The target is a bacterial restriction endonuclease type IV Mrr domain-containing protein.

Target sequence: MIPPFEFENWAVIALGGVPNTVQVGDMGIDGRIFPVGTRPQDQHSMFAGDWFPVQVKQQDRVGRPDIDSFEVVMEREDRPRGFFVAFSFTSDAVSECAAFHRRTNRLIKLITVQEILDEQHVQKM

Starting nanobody, numbered sequentially along the chain: QVQLQESGGGLVQAGGSLRLSCAASGSVSGFEALTWYRQAPGKQREWVATMFSDLPDDYASSVEGRFTLSRDNAKNTVYLQMNSLKPEDTAVYYCNLWDLIDQYWGQGTQVTVSS

Folding the sequences together gives this model.
């Protein structure tokens, strides 16, 4: 097993995001994706709401409870799109993402580690 | 720079059918979700149905079984087939597209169902 912080950083970087500079256990954000033209060092774009949270779990069969927790993060940060990376997801996790969008018009994209390794995640990004 | 154009609205008798189209043009950077909303006069905008790229289609309970989403990838168009229309379905129907980065709205198409 790869240490969790190194695994999280690898996954965030593989998606083209910026990992956290420190570990934060209760924030629920392992990294951030900045859309094209919105770099972290550009202070004006940082206030334009131009980032998407990434959460990473080194775990199989991530289920609805983990999705529920990420929903809270997305609502707290008022983010319209977020990315969740894991080895696999349950059907209830998938269904909850659809229900979340129905309620809030917010998108959670579920990406597996295998999709990243096969470079198929770009279809979801 | 995506632009959405709804079409297919009109006047129809109760029990009739219409097919709405939402055509996307411009530099679409992917297809994540396309959602139909509707708004009747004096009411808040109501969610109707969503087609996801990687999740099952989802429908409001008021339209499930009567409305069906479909897609023509060659035309960058999503359709909403509306059957067994009721006067309560009268509204301006809007499509919303989430691509990989942003969301876009169409201008809306009027559906009027007479009794």
């Amino acid at each position: 097993m790869i240490p969790p912080f190194e695994f999280e950083n690898w996954a965030v970087i593989a998606l083209g995001g910026v990992p956290n500079t420190v570990q934060v256990g209760d924030m629920g954000i392992d990294g951030r994706i900045f859309p094209v033209g919105t770099r972290p060092q550009d202070q004006h774009s940082m206030f334009a709401g131009d980032w998407f949270p990434v959460q990473v779990k080194q775990q199989d069969r991530v289920g609805r409870p983990d999705i529920d927790s990420f929903e809270v993060v997305m609502e707290r940060e008022d983010r319209p799109r977020g990315f969740f990376v894991a080895f696999s997801f349950t059907s209830d996790a998938v269904s909850e993402c659809a229900a979340f969008h129905r309620r809030t018009n917010r998108l959670i994209k579920l990406i597996t580690v295998q999709e990243i390794l096969d470079e198929q995640h770009v279809q979801k990004m | 720079q995506v632009q959405l154009q709804e079409s297919g609205g009109g006047l129809v008798q109760a029990g009739g059918s219409l097919r709405l189209s939402c055509a996307a043009s411009g530099s679409v950077s992917g297809f994540e979700a396309l959602t139909w909303y509707r708004q009747a006069p004096g009411k808040q905008r109501e969610w109707v149905a969503t087609m996801f790229s990687d999740l099952p289609d989802d429908y409001a309970s008021s339209v499930e079984g009567r409305f069906t989403l479909s897609r023509d990838n060659a035309k960058n168009t999503v359709y909403l087939q509306m059957n067994s229309l009721k006067p309560e379905d009268t509204a301006v129907y809007y499509c919303n597209l989430w691509d990989l980065i942003d969301q876009y709205w169409g201008q809306g198409t009027q559906v009027t169902v007479s009794s």

Nothing here is measured: every structure and every effect on binding is a prediction.

The first variant is T35P/F52G, in CDR1 and CDR2. The starting design has no reliable placement on the target, so neither old residue has known partners. The pair is expected to lower affinity, and the start remains the working design. The variant cannot be placed either. Proline removes a backbone hydrogen-bond donor and glycine removes an aromatic ring, so either could unsettle the binding surface.

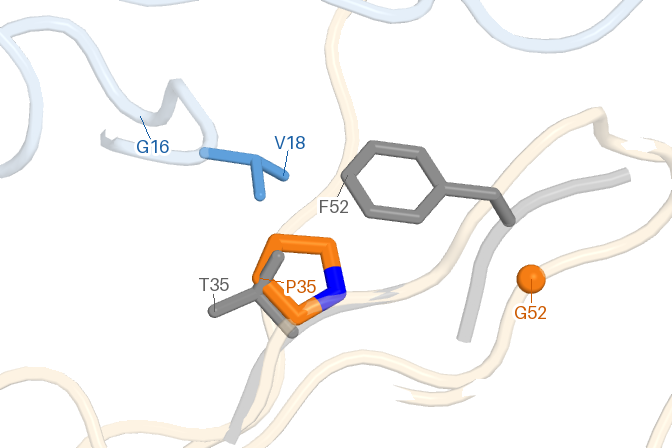
T35P/F52G near target Gly16 and Val18, with the old binder laid onto the new pose; old side chains are gray, new ones orange and target residues blue. Throughout, dashed lines are the polar contacts of just the one model drawn; the description keeps to bonds found in a majority of the models.

T50S/D54E changes two CDR2 residues, again without known partners. Versus the working design, it is predicted to bind worse and is dropped. Both substitutions are conservative, but the pose stays uncertain and offers no explanation.

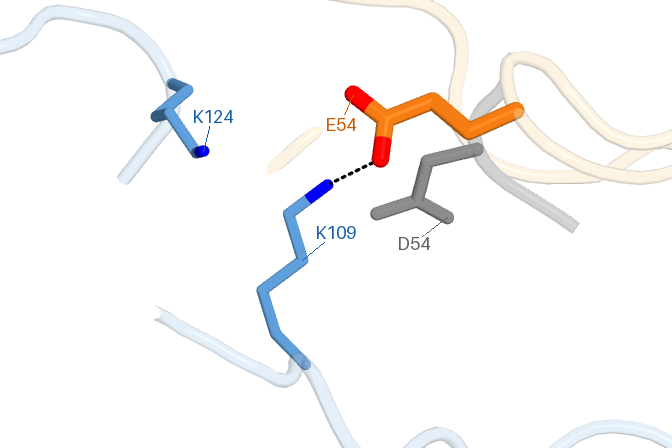
D54E with target Lys109 and Lys124.

D54N/W98L removes a charge in CDR2 and a large ring in CDR3, neither with assignable contacts. We'd expect binding to be weaker than the working design's, so the start is kept. There is still no dependable pose, and the two effects cannot be separated.

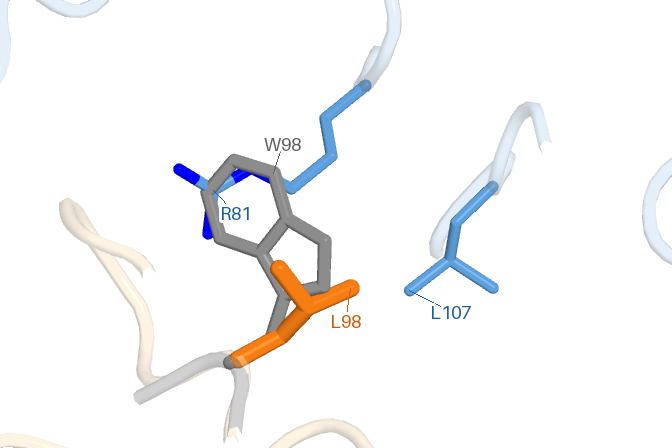
W98L near target Arg81 and Leu107, with the old binder laid onto the new pose.

E32D/L55F shortens an acid in CDR1 and puts a ring in CDR2, where the old residues' partners are likewise unknown. The pair is expected to raise affinity and becomes the working design. A credible pose now appears. Binder Asp32 lies against target Arg81 and Lys109, forming salt bridges with both, while binder Phe55 rests on target Val94, Cys97, Ala98 and Leu110. An acid between two bases and a ring on a nonpolar patch are both good chemical matches, and either or both may account for the gain.

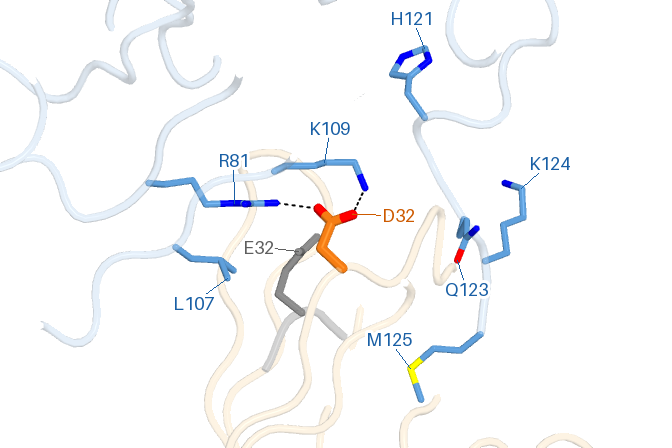
E32D with target residues including Arg81, Leu107 and Lys109.

D58W/W98D replaces binder Asp58, which forms a salt bridge with target Arg102, and binder Trp98, which lies against target Phe52, Arg81 and Leu107. Versus the working design, it is predicted to bind far worse and is discarded. The model can no longer place the binder reliably. The likely costs are a lost ion pair and a charge set against partly nonpolar surface, in unknown proportion.

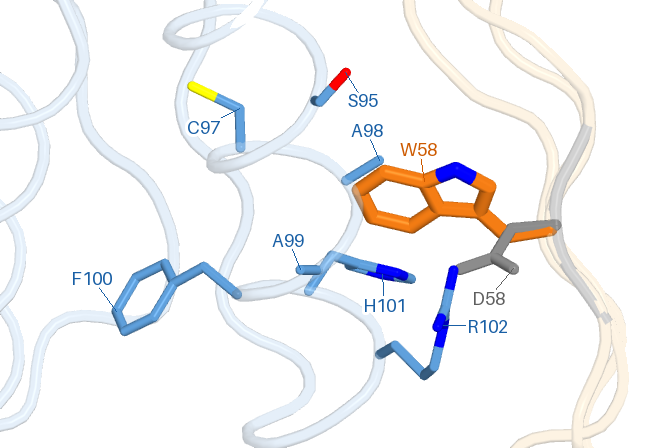
D58W near target Ala98, His101 and Arg102, with the variant laid onto the earlier design's pose.

F31W enlarges a CDR1 residue that makes no persistent contact with the target. We'd expect binding on par with the working design's, and it is not adopted. Trp31 finds no lasting partner either, so the extra ring surface probably goes unused. A salt bridge appears between binder Asp54 and target Lys109 without evident benefit.

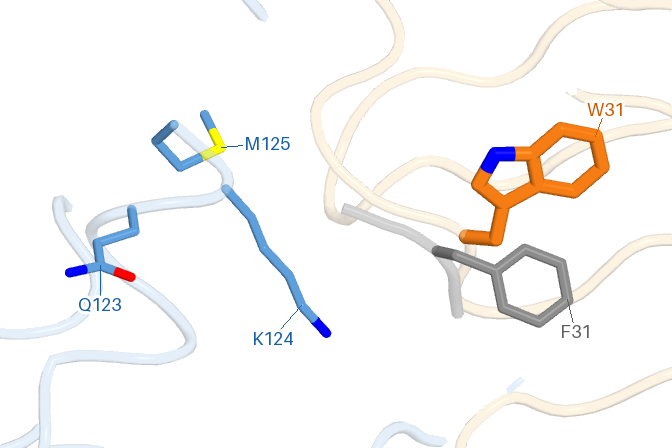
F31W with target Gln123, Lys124 and Met125.

F31L makes the same unengaged residue smaller and aliphatic. It is expected to leave affinity about intact, and Phe31 stays. Leu31 also holds no contact, although binder Ala33 now meets target Leu107 and the Asp54 salt bridge appears again. Three side chains faring alike suggests that position 31 contributes little.

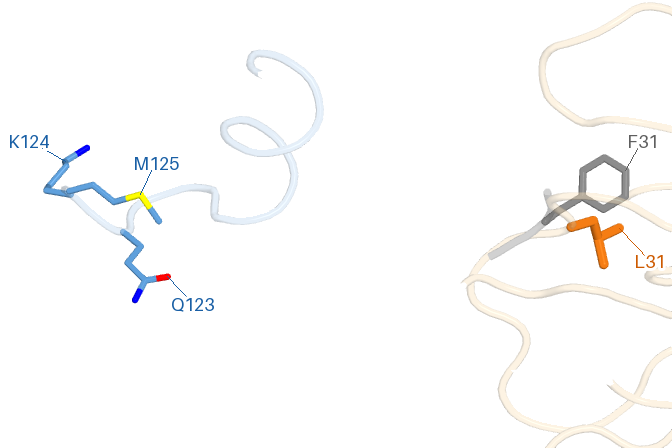
F31L with target Gln123, Lys124 and Met125.

I101L alters a CDR3 residue that sits against target Ile33, Phe52 and Phe83. Versus the working design, it is predicted to bind better and is carried forward. Leu101 keeps the same partners, and binder Ala33 gains contact with target Leu107. Leucine branches farther from the backbone than isoleucine and may fit this hydrophobic cluster more comfortably, though the contacts alone do not establish that.

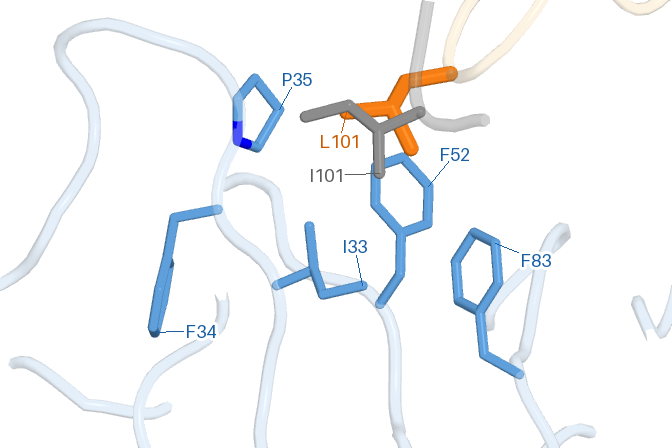
I101L with target residues including Ile33, Phe52 and Phe83.

D54L replaces a CDR2 acid that only grazes target Lys109, Leu110 and Lys124. We'd expect binding to be much weaker than the working design's, so Asp54 stays. The pose becomes unreliable, which such light contacts do not explain. A bulky nonpolar group may be ill suited beside two lysines, or may disturb the loop.

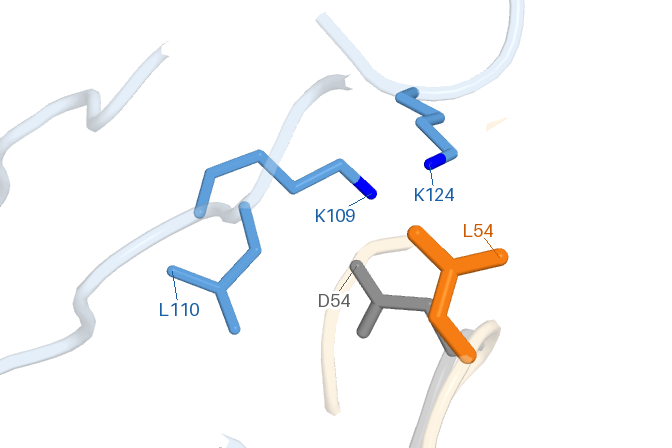
D54L with target Lys109, Leu110 and Lys124.

G30M/D54S changes the same aspartate along with Gly30 in CDR1, which just brushes target Gln123. The pair is expected to leave affinity roughly unchanged and is not kept. Neither new residue holds a contact. Unless the two effects cancel, binder position 54 can do without its charge, and being small and polar may matter more.

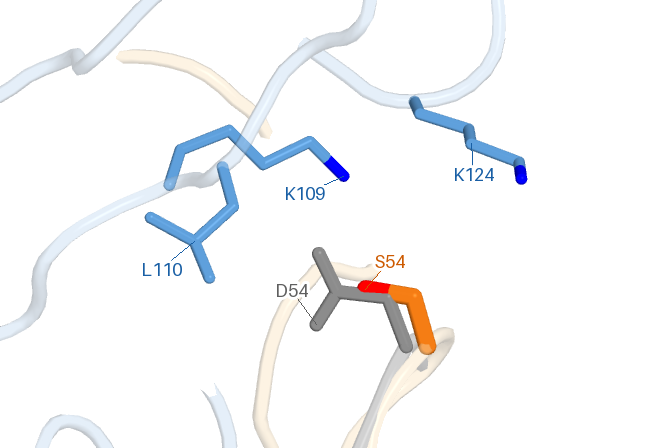
D54S with target Lys109, Leu110 and Lys124.

F52L removes the ring from binder Phe52, a CDR2 residue lying against target Ala98, His101 and Leu107. Versus the working design, it is predicted to bind far worse and is set aside. No dependable pose remains. Since leucine is also hydrophobic, the position probably needs the ring's size or flat shape, consistent with the earlier loss in the variant containing F52G.

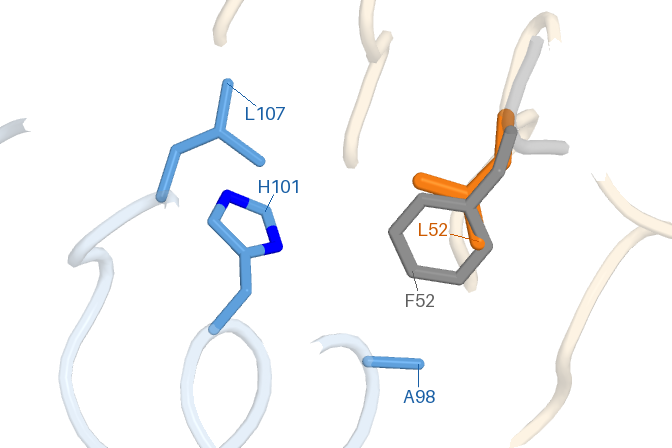
F52L with target Ala98, His101 and Leu107.

F55I changes the CDR2 ring that now covers target Val94, Cys97 and Leu110. We'd expect binding to be weaker than the working design's, so Phe55 is retained. Ile55 reaches only Val94 of the three. The shorter, branched side chain apparently cannot span the patch.

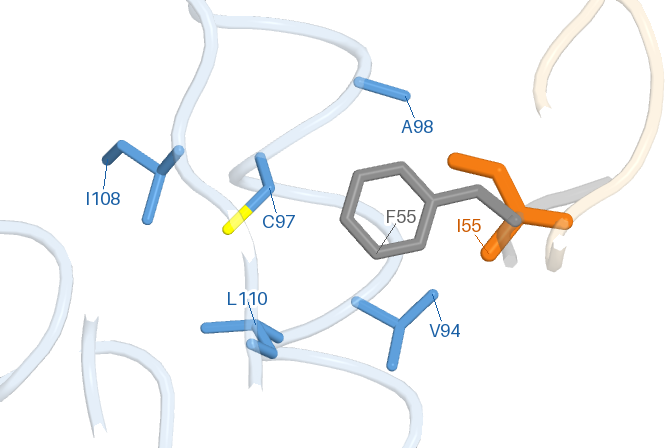
F55I with target residues including Val94, Cys97 and Leu110.

W98R/L101V changes two CDR3 residues: Trp98, now against target Pro80, Arg81 and Leu107, and Leu101, against target Ile33, Phe52 and Phe83. The pair is expected to lower affinity sharply and is dropped. The binder loses its defined placement. Arginine would bring positive charge near target Arg81, and valine may underfill the hydrophobic cluster; either could be responsible.

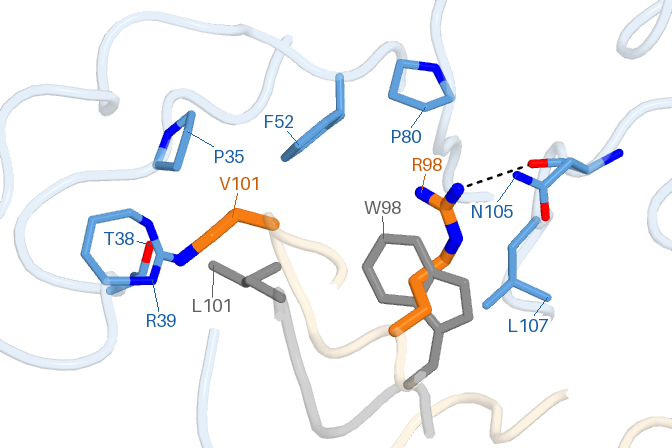
W98R/L101V with target residues including Phe52, Pro80 and Leu107.

S29R/F55W replaces Ser29 in CDR1, which has no lasting partner, and Phe55, which covers target Val94, Cys97 and Leu110. Versus the working design, it is predicted to bind better and takes its place. Trp55 keeps those partners and adds target Ala98, while Arg29 only skims target Gln123, Lys124 and Met125. Two contacts are lost: binder Ala33 with target Leu107, and binder Phe52 with target His101. Broader coverage by the larger ring would fit the F55I result, but a contribution from Arg29 cannot be excluded.

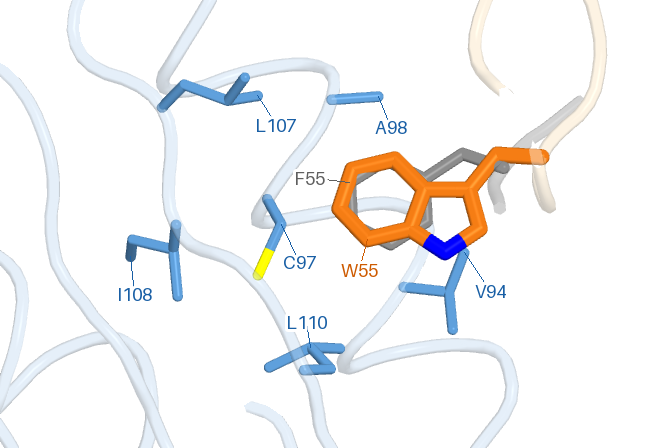
F55W with target Val94, Cys97, Ala98 and Leu110.

L100W enlarges a CDR3 residue that touches target Val122 and hydrogen-bonds through the backbone to target Arg81. We'd expect binding to be stronger than the working design's, and the substitution is kept. Trp100 preserves both interactions and also reaches target Phe83, Lys109 and Ile111. The indole probably covers strand surface that leucine left open, including the nonpolar stem of the lysine.

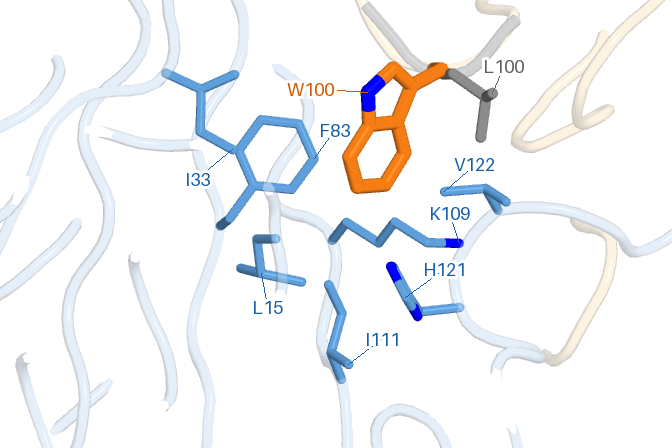
L100W with target residues including Phe83, Lys109, Ile111 and Val122.

A33V adds bulk to a CDR1 residue that makes only glancing contact with target Leu107. It is expected to lower affinity, so Ala33 stays. Val33 does settle against Leu107, and binder Trp98 gains contact with target Phe52. However, binder Asp32 stops packing against target Arg81, binder Thr35 leaves target His101, and binder Tyr37 loses its hydrogen bond to target Asn105. The added bulk seems to shift the interface, costing more than it gains.

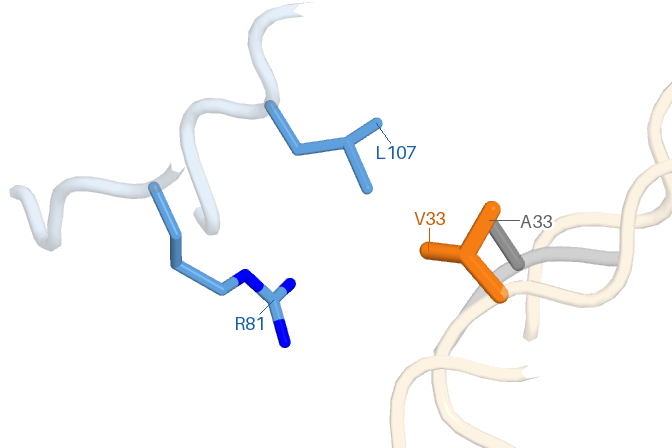
A33V with target Arg81 and Leu107.

The best design overall carries S29R/E32D/L55W/L100W/I101L. It is predicted to bind far better than the start, with moderate confidence in the modelled interface.

Final sequence: QVQLQESGGGLVQAGGSLRLSCAASGSVRGFDALTWYRQAPGKQREWVATMFSDWPDDYASSVEGRFTLSRDNAKNTVYLQMNSLKPEDTAVYYCNLWDWLDQYWGQGTQVTVSS

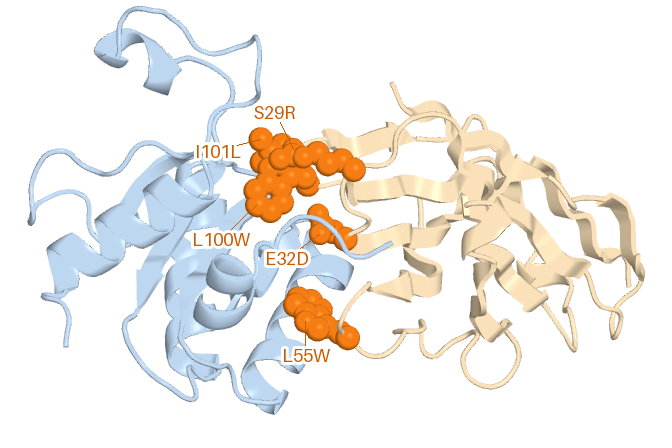
The whole final complex, with the target pale blue, the binder pale orange and side chains that differ from the start as orange spheres.

The predictions favor a binder that covers this target's nonpolar patches with large, well-shaped side chains. In CDR2, position 55 wants an aromatic ring over target Val94, Cys97 and Leu110, and position 52 wants phenylalanine by target Ala98. In CDR3, they favor tryptophan at 100, across target Phe83, Lys109, Ile111 and Val122, and leucine at 101, against target Ile33, Phe52 and Phe83. Binder Trp98, on target Pro80, Arg81 and Leu107, looks worth keeping, though it is only ever replaced alongside another residue.

Acids meet the target's bases, with binder Asp32 between Arg81 and Lys109 and binder Asp58 at Arg102; neither is tested alone. Binder Thr35 and Thr50 rest on target His101, while in the framework Tyr37 hydrogen-bonds to target Asn105 and Trp47 lies against target Arg102.

Binder position 31 tolerates each hydrophobic residue tried. Position 54 appears to accept a small polar residue, and its aspartate ends up near the like-charged target Glu115. The predictions argue against leucine at 54, aliphatic replacements for the rings at 52 and 55, added bulk at 33 and, less certainly, a charge at 98.